Interviewer: The target is the quinol monooxygenase YgiN from Rhizobium, and the binder is an antibody Fv.

Target sequence: MLIAIVDFIVAPESRDAVVARLLQDSKAIRAMEGNLAFSPYVDPVDEKAVRVWHEWRDVEHFRAYTASEIFKQLGLVLRPLMKAPPVSRRMMSEVLETVA

Starting design: VH: QVQLVQSGAEVKKPGASVKVSCKASGYTFTKYVMHWVRQAPGQGLEWMGRIDPYWGETKYAPRLQDRVTMTRDTSTSTVYMELSSLRSEDTAVYYCARDKDGSVGYWGQGTTVTVSS VL: DVVMTQSPLSLPVTLGQPASISCKSSQSLDQGYGWIYLNWFQQRPGQSPRRLIYWVDERDSGVPDRFSGSGSGTDFTLKISRVEAEDVGVYYCMQESSLPNTFGQGTRLEIK

Here is the predicted structure of the unmutated complex.
């Protein structure tokens, strides 16, 4: 599966709105074919930091997401709020085990 | 309106250090990232690094990493760039530039630093 | 480091005629965000640089509509539809997709 971790910074006063928008879109993104996870996170110390964790069955499903209208509209909202270009790490991985 | 006012011209000898200031006004200082860019005489632009004034977190160009230090003073809305172990090739105009839409956008007037023996 | 290569380095243009400046990156600037951090700057003689274009094709505020940007991947273009006397200066592309940020060498636009 593909794991993508996107890190970016926003003004501290904008972070709640950014997280709210990511949560708003997360239900629709989780419903997309091949999505295994999509969650926004914040840093408990750094008030400007936002992280998005998402998982896709494979690269093709991830690229279908980045070509989607929902991705485009999310990007139009987020990109002017970012204070520097985001950093995205994309990894191919296998789950060794799930302990519950 | 966004204003970036830099400190005056400096003449330095090789081996010295220089500290250039950039005083910001017309916006919330800690909300935006500040970049430093330099331009040697008759040459192009070279990105030196950036500082996030909220926490003082920095990113430097690897070529300058060992000699450049960027700091800020939130009480005066001022960023500083210090370049140590100066060489004649460090002679340049040094610009501060604030982010606009997450990339380099607004520019200061520039500070001329001359390094000569 | 991503190397940005501009051509031409010198661009003499007749007033009222179009101008085009090429910028090529040593690697793709597309990071899969749906936008690309490729900017264009103008530096008039004796002045600080001024941003013209960001995200490849977005004009900055106050920039005349005769300036336009285009491109993708490694190939980017700044166009001026009709050159005016005030357009004299040096034009730089810059990428912010991969640290360190890097500029092209510059293109000197002159009226012939």
């Amino acid at each position: 599966m593909l794991i993508a971790i996107v890190d970016f910074i926003v003004a501290p006063e904008s972070r709640d709105a950014v997280v709210a928008r990511l949560l708003q879109d997360s239900k629709a993104i989780r419903a997309m074919e091949g999505n295994l996870a999509f969650s926004p996170y914040v840093d408990p110390v750094d008030e400007k930091a936002v992280r998005v964790w998402h998982e896709w069955r494979d690269v093709e499903h991830f690229r279908a997401y980045t070509a989607s209208e929902i991705f485009k509209q999310l990007g139009l909202v987020l990109r002017p709020l970012m204070k520097a270009p985001p950093v995205s790490r994309r990894m191919m991985s296998e789950v060794l085990e799930t302990v519950a | 309106q966004v204003q970036l006012v830099q400190s005056g011209a400096e003449v330095k000898k090789p081996g010295a250090s220089v500290k250039v200031s950039c005083k910001a006004s017309g916006y919330t200082f800690t909300k935006y990232v500040m970049h430093w860019v330099r331009q040697a005489p008759g040459q192009g632009l070279e990105w030196m690094g950036r500082i996030d004034p909220y926490w003082g977190e920095t990113k430097y160009a690897p070529r300058l990493q060992d000699r450049v230090t960027m700091t800020r003073d939130t009480s005066t809305s001022t960023v500083y760039m210090e370049l140590s172990s100066l060489r004649s090739e460090d002679t340049a105009v040094y610009y501060c530039a604030r982010d606009k839409d997450g990339s380099v956008g607004y520019w200061g007037q520039g500070t001329t630093v001359t390094v000569s023996s | 480091d991503v190397v940005m290569t501009q051509s031409p380095l010198s661009l003499p243009v007749t007033l009222g005629q179009p101008a085009s400046i090429s910028c090529k990156s040593s690697q793709s600037l597309d990071q899969g965000y749906g936008w690309i951090y490729l900017n264009w700057f103008q530096q008039r003689p004796g002045q600080s640089p001024r941003r013209l274009i960001y995200w490849v094709d977005e004009r900055d505020s106050g920039v005349p509509d005769r300036f336009s940007g285009s491109g993708s991947g490694t190939d980017f273009t700044l166009k001026i539809s009709r050159v005016e006397a005030e357009d004299v200066g040096v034009y730089y592309c810059m990428q912010e997709s991969s640290l360190p940020n890097t500029f092209g060498q510059g293109t000197r636009l002159e009226i012939k």

Where does the antibody sit?

Designer: On a site combining charged loop residues, including Lys48 and Lys83, with a more hydrophobic surface around Phe71, Met82 and Pro86. All structures and binding effects here are computed, not measured. H: and L: mark the antibody's heavy and light chains, unprefixed residues are the target's, and numbering is sequential along each chain. Each variant is compared with the reference, the best design so far.

Interviewer: Is the H:G102W variant a stronger binder?

Designer: No, it's predicted to be far weaker. H:Gly102 in CDR-H3 just grazes the loop from Met82 to Pro85. With tryptophan, no reliable binding arrangement emerges, probably because the ring has no room.

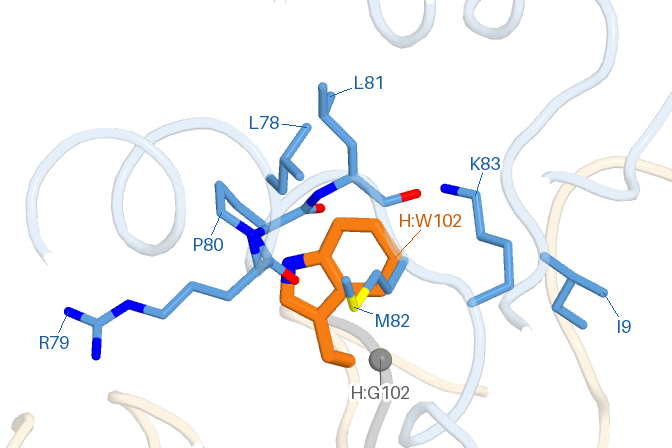
H:G102W laid onto the earlier pose near Arg79, Met82 and Lys83, with the old side chain gray, the new one orange and target residues blue. These views use one predicted model apiece and draw its polar contacts as dashes; the description keeps to bonds found in a majority of the models.

Interviewer: How would you categorise H:D99N: affinity-enhancing, reducing or neutral?

Designer: Affinity-enhancing in the prediction, so it becomes the reference. H:Asp99 in CDR-H3 hardly reaches Lys83, whereas asparagine hydrogen-bonds to its backbone, plausibly because an amide can donate a hydrogen bond. Elsewhere, H:Asp52 gains packing on Lys83 and L:Trp35 on Phe71, while the H:Lys31 salt bridge to Glu13 and the H:Trp55 hydrogen bond to Asp46 disappear.

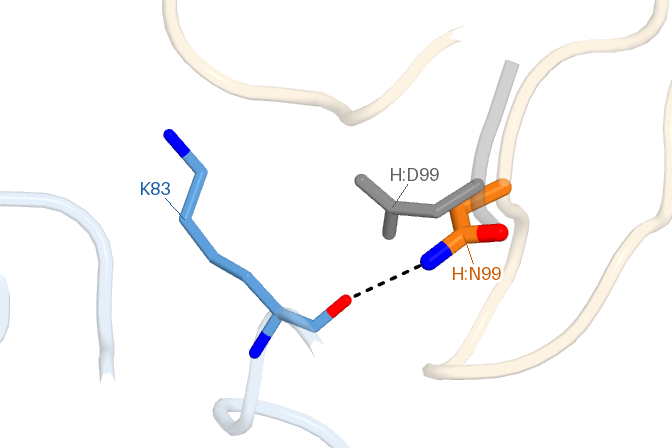
H:D99N beside target Lys83.

Interviewer: Does L:W35V make the binder stick better?

Designer: No, predicted binding is much worse. L:Trp35 in CDR-L1 lies across Phe71, Gly75, Arg79, Met82 and Pro86. Valine is probably too small to cover that surface, and the variant cannot be placed with confidence.

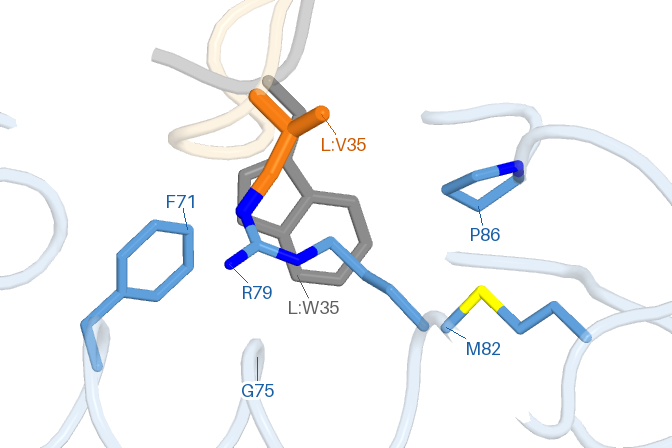
L:W35V with target Phe71, Gly75, Arg79, Met82 and Pro86.

Interviewer: Is H:W55D a stronger binder?

Designer: Yes, it's predicted to be stronger, and the swap is carried forward. H:Trp55 in CDR-H2 rests against Glu47 and Lys48. Aspartate keeps contact with Lys48 and adds a salt bridge to it, which seems to outweigh having negative Asp46 nearby.

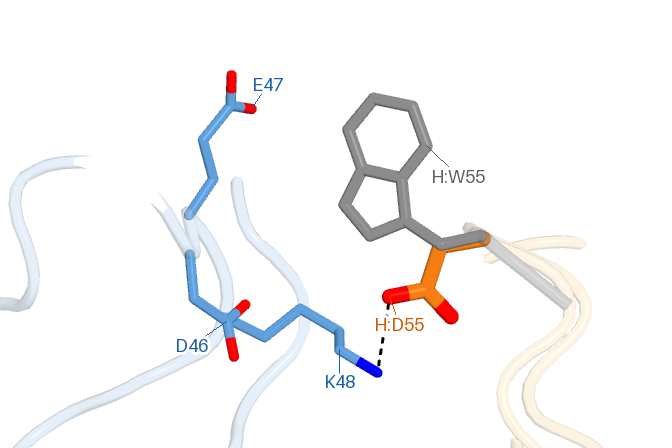
H:W55D with target Asp46, Glu47 and Lys48.

Interviewer: Which category fits L:W55R, on the light chain?

Designer: Affinity-reducing, as modelled. L:Trp55 in CDR-L2 covers Arg79 and Pro80. Arginine loses the proline contact and puts a positive charge beside Arg79, and either could contribute.

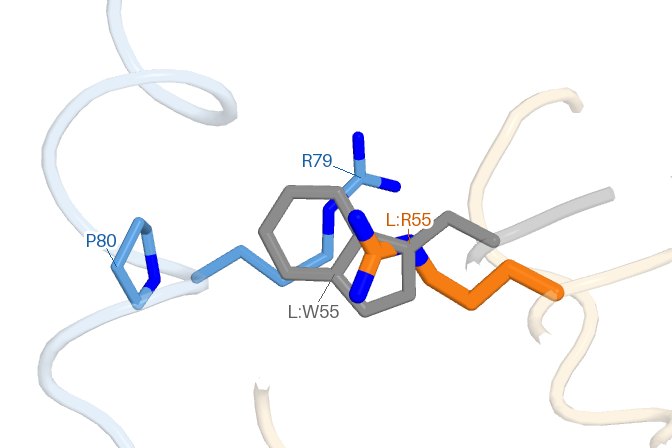
L:W55R beside target Arg79 and Pro80.

Interviewer: Does L:Y37I improve binding?

Designer: No, it's expected to make binding worse. L:Tyr37 in CDR-L1 spans Pro85 and Pro86, while isoleucine reaches only Pro85. Aromatic rings pack well against prolines, which may explain the preference. Some heavy-chain packing on Lys48 also goes.

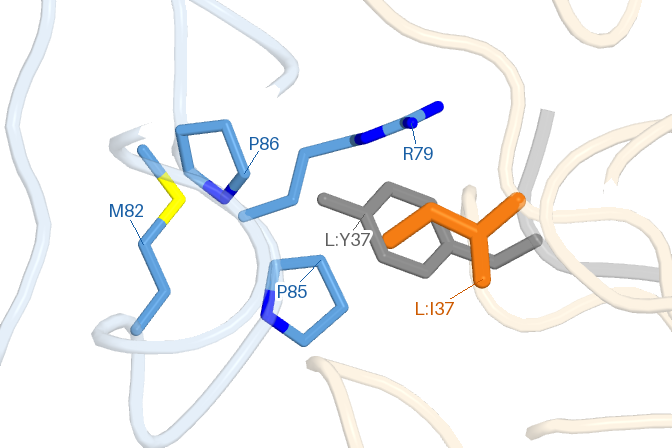
L:Y37I with target Arg79, Met82, Pro85 and Pro86.

Interviewer: Is the H:K31E variant stronger?

Designer: No, it's predicted to bind about as well, so the reference stays. H:Lys31 in CDR-H1 now only skims Ala11, Glu13, Ser14 and Lys83. Glutamate brings like charge near Glu13, but such a loose contact apparently tolerates it.

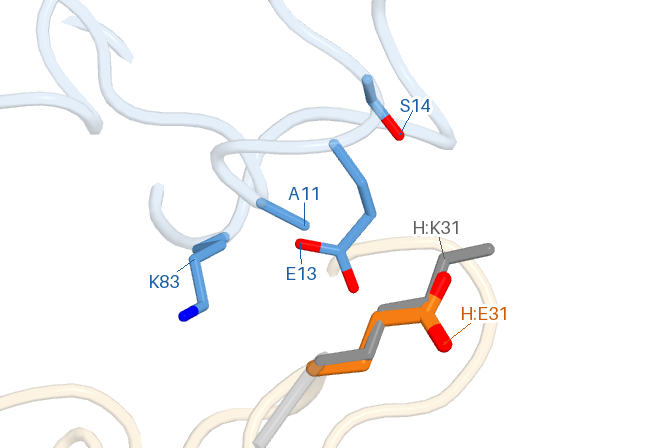
H:K31E with target Ala11, Glu13, Ser14 and Lys83.

Interviewer: How would you classify L:E96D?

Designer: As affinity-reducing in the prediction. L:Glu96 in CDR-L3 brushes Pro85, and aspartate packs against it, while L:Tyr33 loses Pro86. These contacts don't clearly explain the decline.

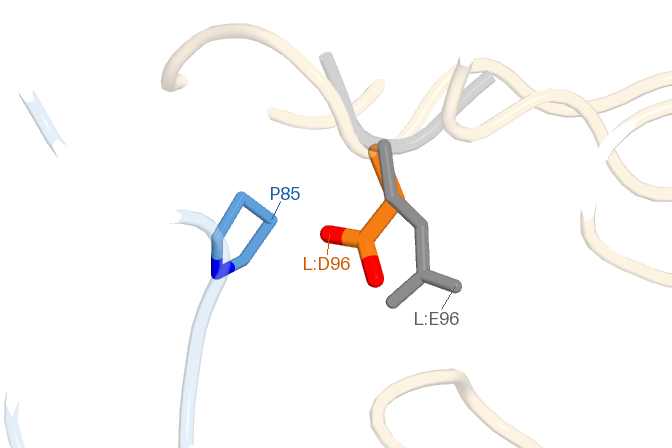
L:E96D beside target Pro85.

Interviewer: Does H:Y54K help the binder stick?

Designer: No, computed binding worsens. H:Tyr54 in CDR-H2 leans on Pro12 and Lys48 and hydrogen-bonds to Glu47. Lysine retains only Pro12, suggesting that a flexible positive side chain cannot replace the ring and its hydrogen bond.

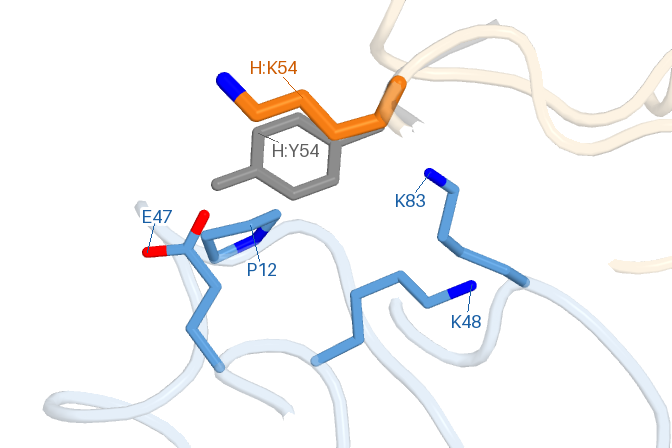
H:Y54K with target Pro12, Glu47, Lys48 and Lys83.

Interviewer: Is H:D55N a stronger binder?

Designer: No, it's predicted to be weaker. Asparagine removes the like-charge pairing of H:Asp55 with Asp46, but trades the packing and salt bridge with Lys48 for a hydrogen bond. Since the side chains are nearly the same size, charge is probably what favors aspartate.

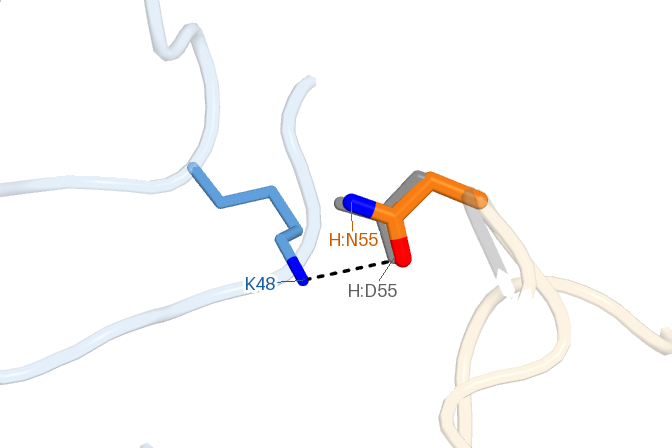
H:D55N beside target Lys48.

Interviewer: Is H:T28R enhancing, reducing or neutral?

Designer: Affinity-neutral, as modelled, and it isn't kept. H:Thr28 in CDR-H1 scarcely meets Glu13, while arginine forms a salt bridge with it. At the edge of an interface, competition from water may leave such a bridge worth little.

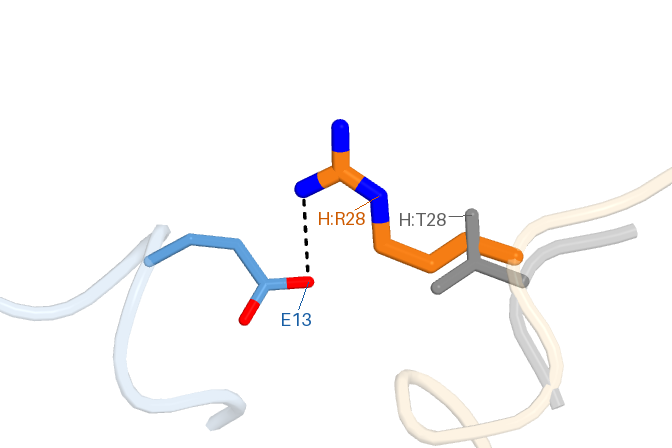
H:T28R beside target Glu13.

Interviewer: Does L:I36A make it stick better?

Designer: No, predicted binding stays roughly where it was. L:Ile36 in CDR-L1 hydrogen-bonds to Arg79 through its own backbone. Alanine does the same, so the side chain seems to matter little.

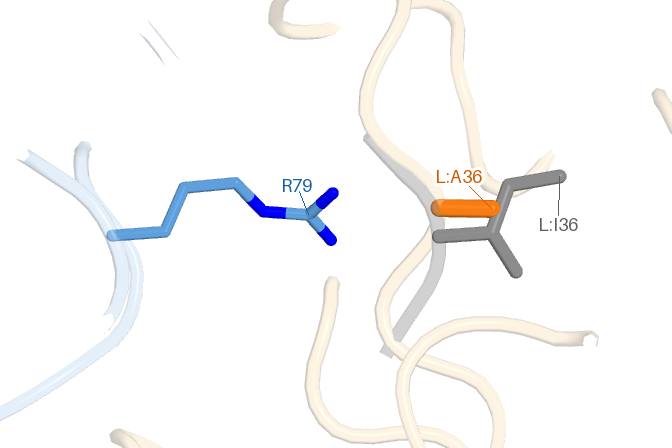
L:I36A beside target Arg79.

Interviewer: Is the H:G102V variant stronger?

Designer: No, it's weaker in the prediction. In this reference, H:Gly102 lightly touches Arg79, Pro80 and Met82. Valine packs against Ala84 and Pro85, but other contacts shift, with losses at Arg79, Lys83 and Pro86. Together with the tryptophan result, that suggests bulk here disturbs the surrounding fit.

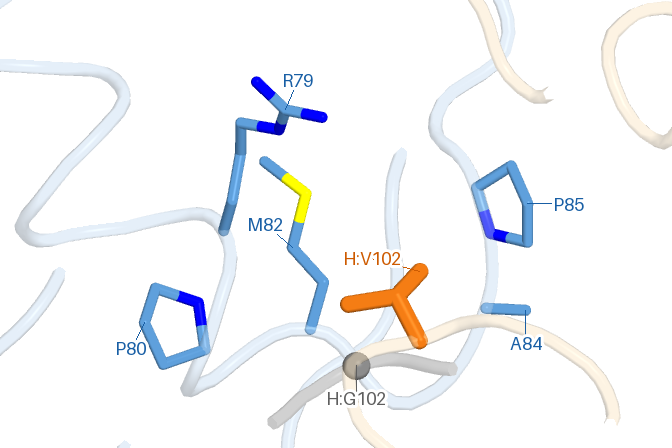
H:G102V with target Arg79, Pro80, Met82, Ala84 and Pro85.

Interviewer: How would you categorise L:Y33L?

Designer: Predicted affinity-enhancing, and it becomes the reference. L:Tyr33 in CDR-L1 sits against Pro86 and Ser88. Leucine keeps Ser88 and exchanges Pro86 for Val6 and Phe71. Its branched, nonpolar shape probably suits that hydrophobic patch, although the L:Ile36 backbone bond to Arg79 is lost.

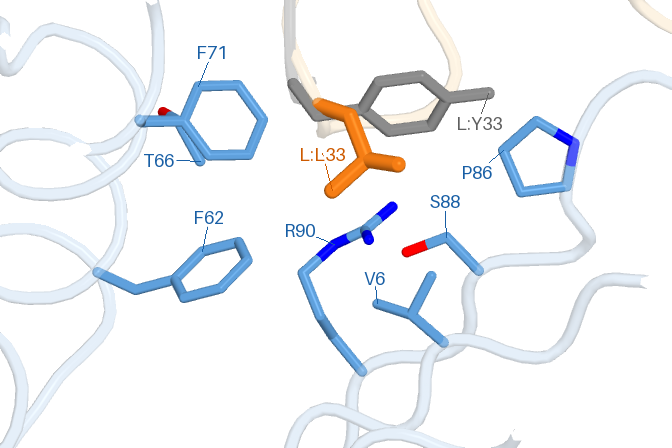
L:Y33L with target Val6, Phe71, Pro86 and Ser88.

Interviewer: Does L:W55D improve binding?

Designer: No, modelled binding gets worse. Aspartate still contacts Arg79 and gains a salt bridge to it, but gives up Pro80. Since both charges fare worse than L:Trp55, broad aromatic packing appears more valuable here than charge pairing.

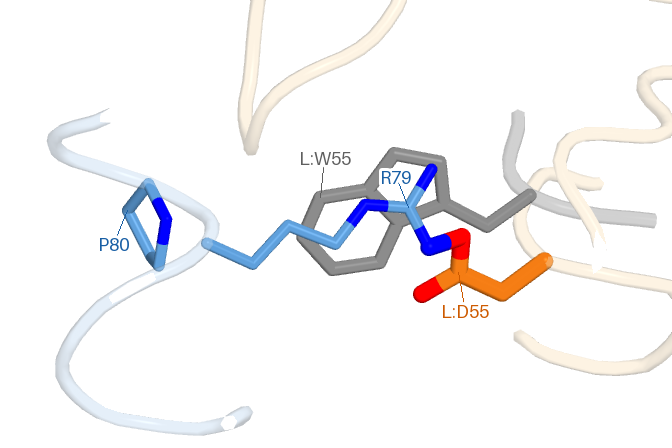
L:W55D beside target Arg79 and Pro80.

Interviewer: Is L:L99E a stronger binder?

Designer: No, it's expected to bind about as well. Neither L:Leu99 in CDR-L3 nor the glutamate makes lasting contact with the target, which is probably why little changes.

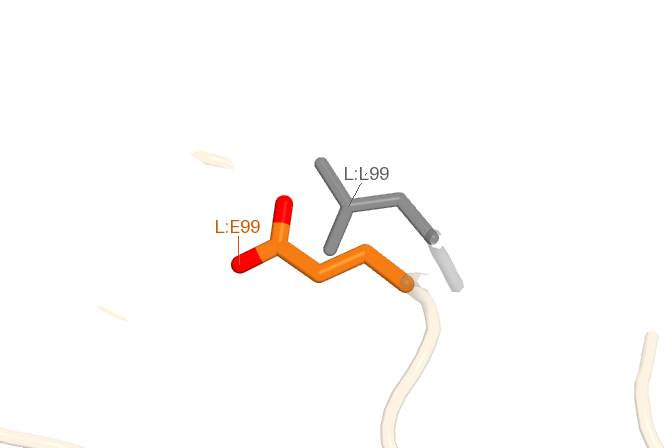
L:L99E, with no target residue close enough to be drawn.

Interviewer: Which category does H:D52N fall into?

Designer: Affinity-reducing, by a large predicted margin. H:Asp52 in CDR-H2 packs against both Lys48 and Lys83 and forms salt bridges with them. Asparagine manages only a hydrogen bond to Lys83. A negative charge between those lysines looks central, and new light-chain backbone bonds to Arg79 and Arg90 don't compensate.

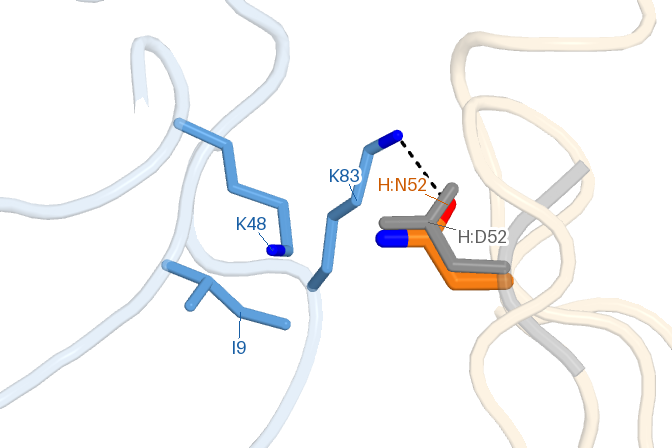
H:D52N with target Ile9, Lys48 and Lys83.

Interviewer: Does L:Q31K make the binder stick better?

Designer: No, predicted binding is about the same. L:Gln31 in CDR-L1 uses its backbone to hydrogen-bond to Arg90. Lysine preserves that bond, which may be why the added charge is tolerated.

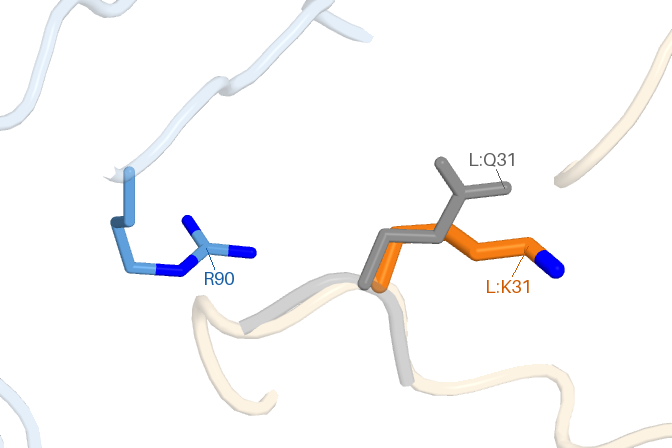
L:Q31K beside target Arg90.

Interviewer: Which design is best overall?

Designer: The one carrying H:W55D/H:D99N/L:Y33L. It's predicted to bind far better than the start, and its interface is modelled with confidence.

Final design: VH: QVQLVQSGAEVKKPGASVKVSCKASGYTFTKYVMHWVRQAPGQGLEWMGRIDPYDGETKYAPRLQDRVTMTRDTSTSTVYMELSSLRSEDTAVYYCARNKDGSVGYWGQGTTVTVSS VL: DVVMTQSPLSLPVTLGQPASISCKSSQSLDQGLGWIYLNWFQQRPGQSPRRLIYWVDERDSGVPDRFSGSGSGTDFTLKISRVEAEDVGVYYCMQESSLPNTFGQGTRLEIK

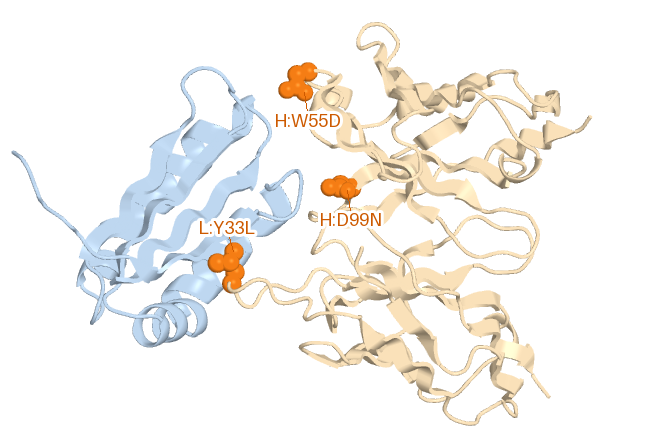
The whole final complex, with the target pale blue, the binder pale orange and the side chains that differ from the start as orange spheres.

Interviewer: So what does this target want from a binder?

Designer: On the heavy chain, the predictions favor negative charge facing the target's lysines: H:Asp52 between Lys48 and Lys83, and H:Asp55 beside Lys48. They prefer neutral H:Asn99 against the Lys83 backbone, H:Tyr54 for packing and hydrogen bonding, and tiny H:Gly102 where space seems short.

On the light chain, they favor hydrophobic cover: L:Trp35 across the surface around Phe71 and Met82, L:Tyr37 on Pro85 and Pro86, L:Trp55 on Arg79 and Pro80, and aliphatic L:Leu33 against Val6 and Phe71.

They argue against neutralising those aspartates, enlarging H:Gly102, shortening L:Glu96, or trading those aromatic rings for smaller or charged side chains, even when a salt bridge results. Changing charges near Glu13, or side chains where only the binder's backbone makes contact, brings little predicted benefit.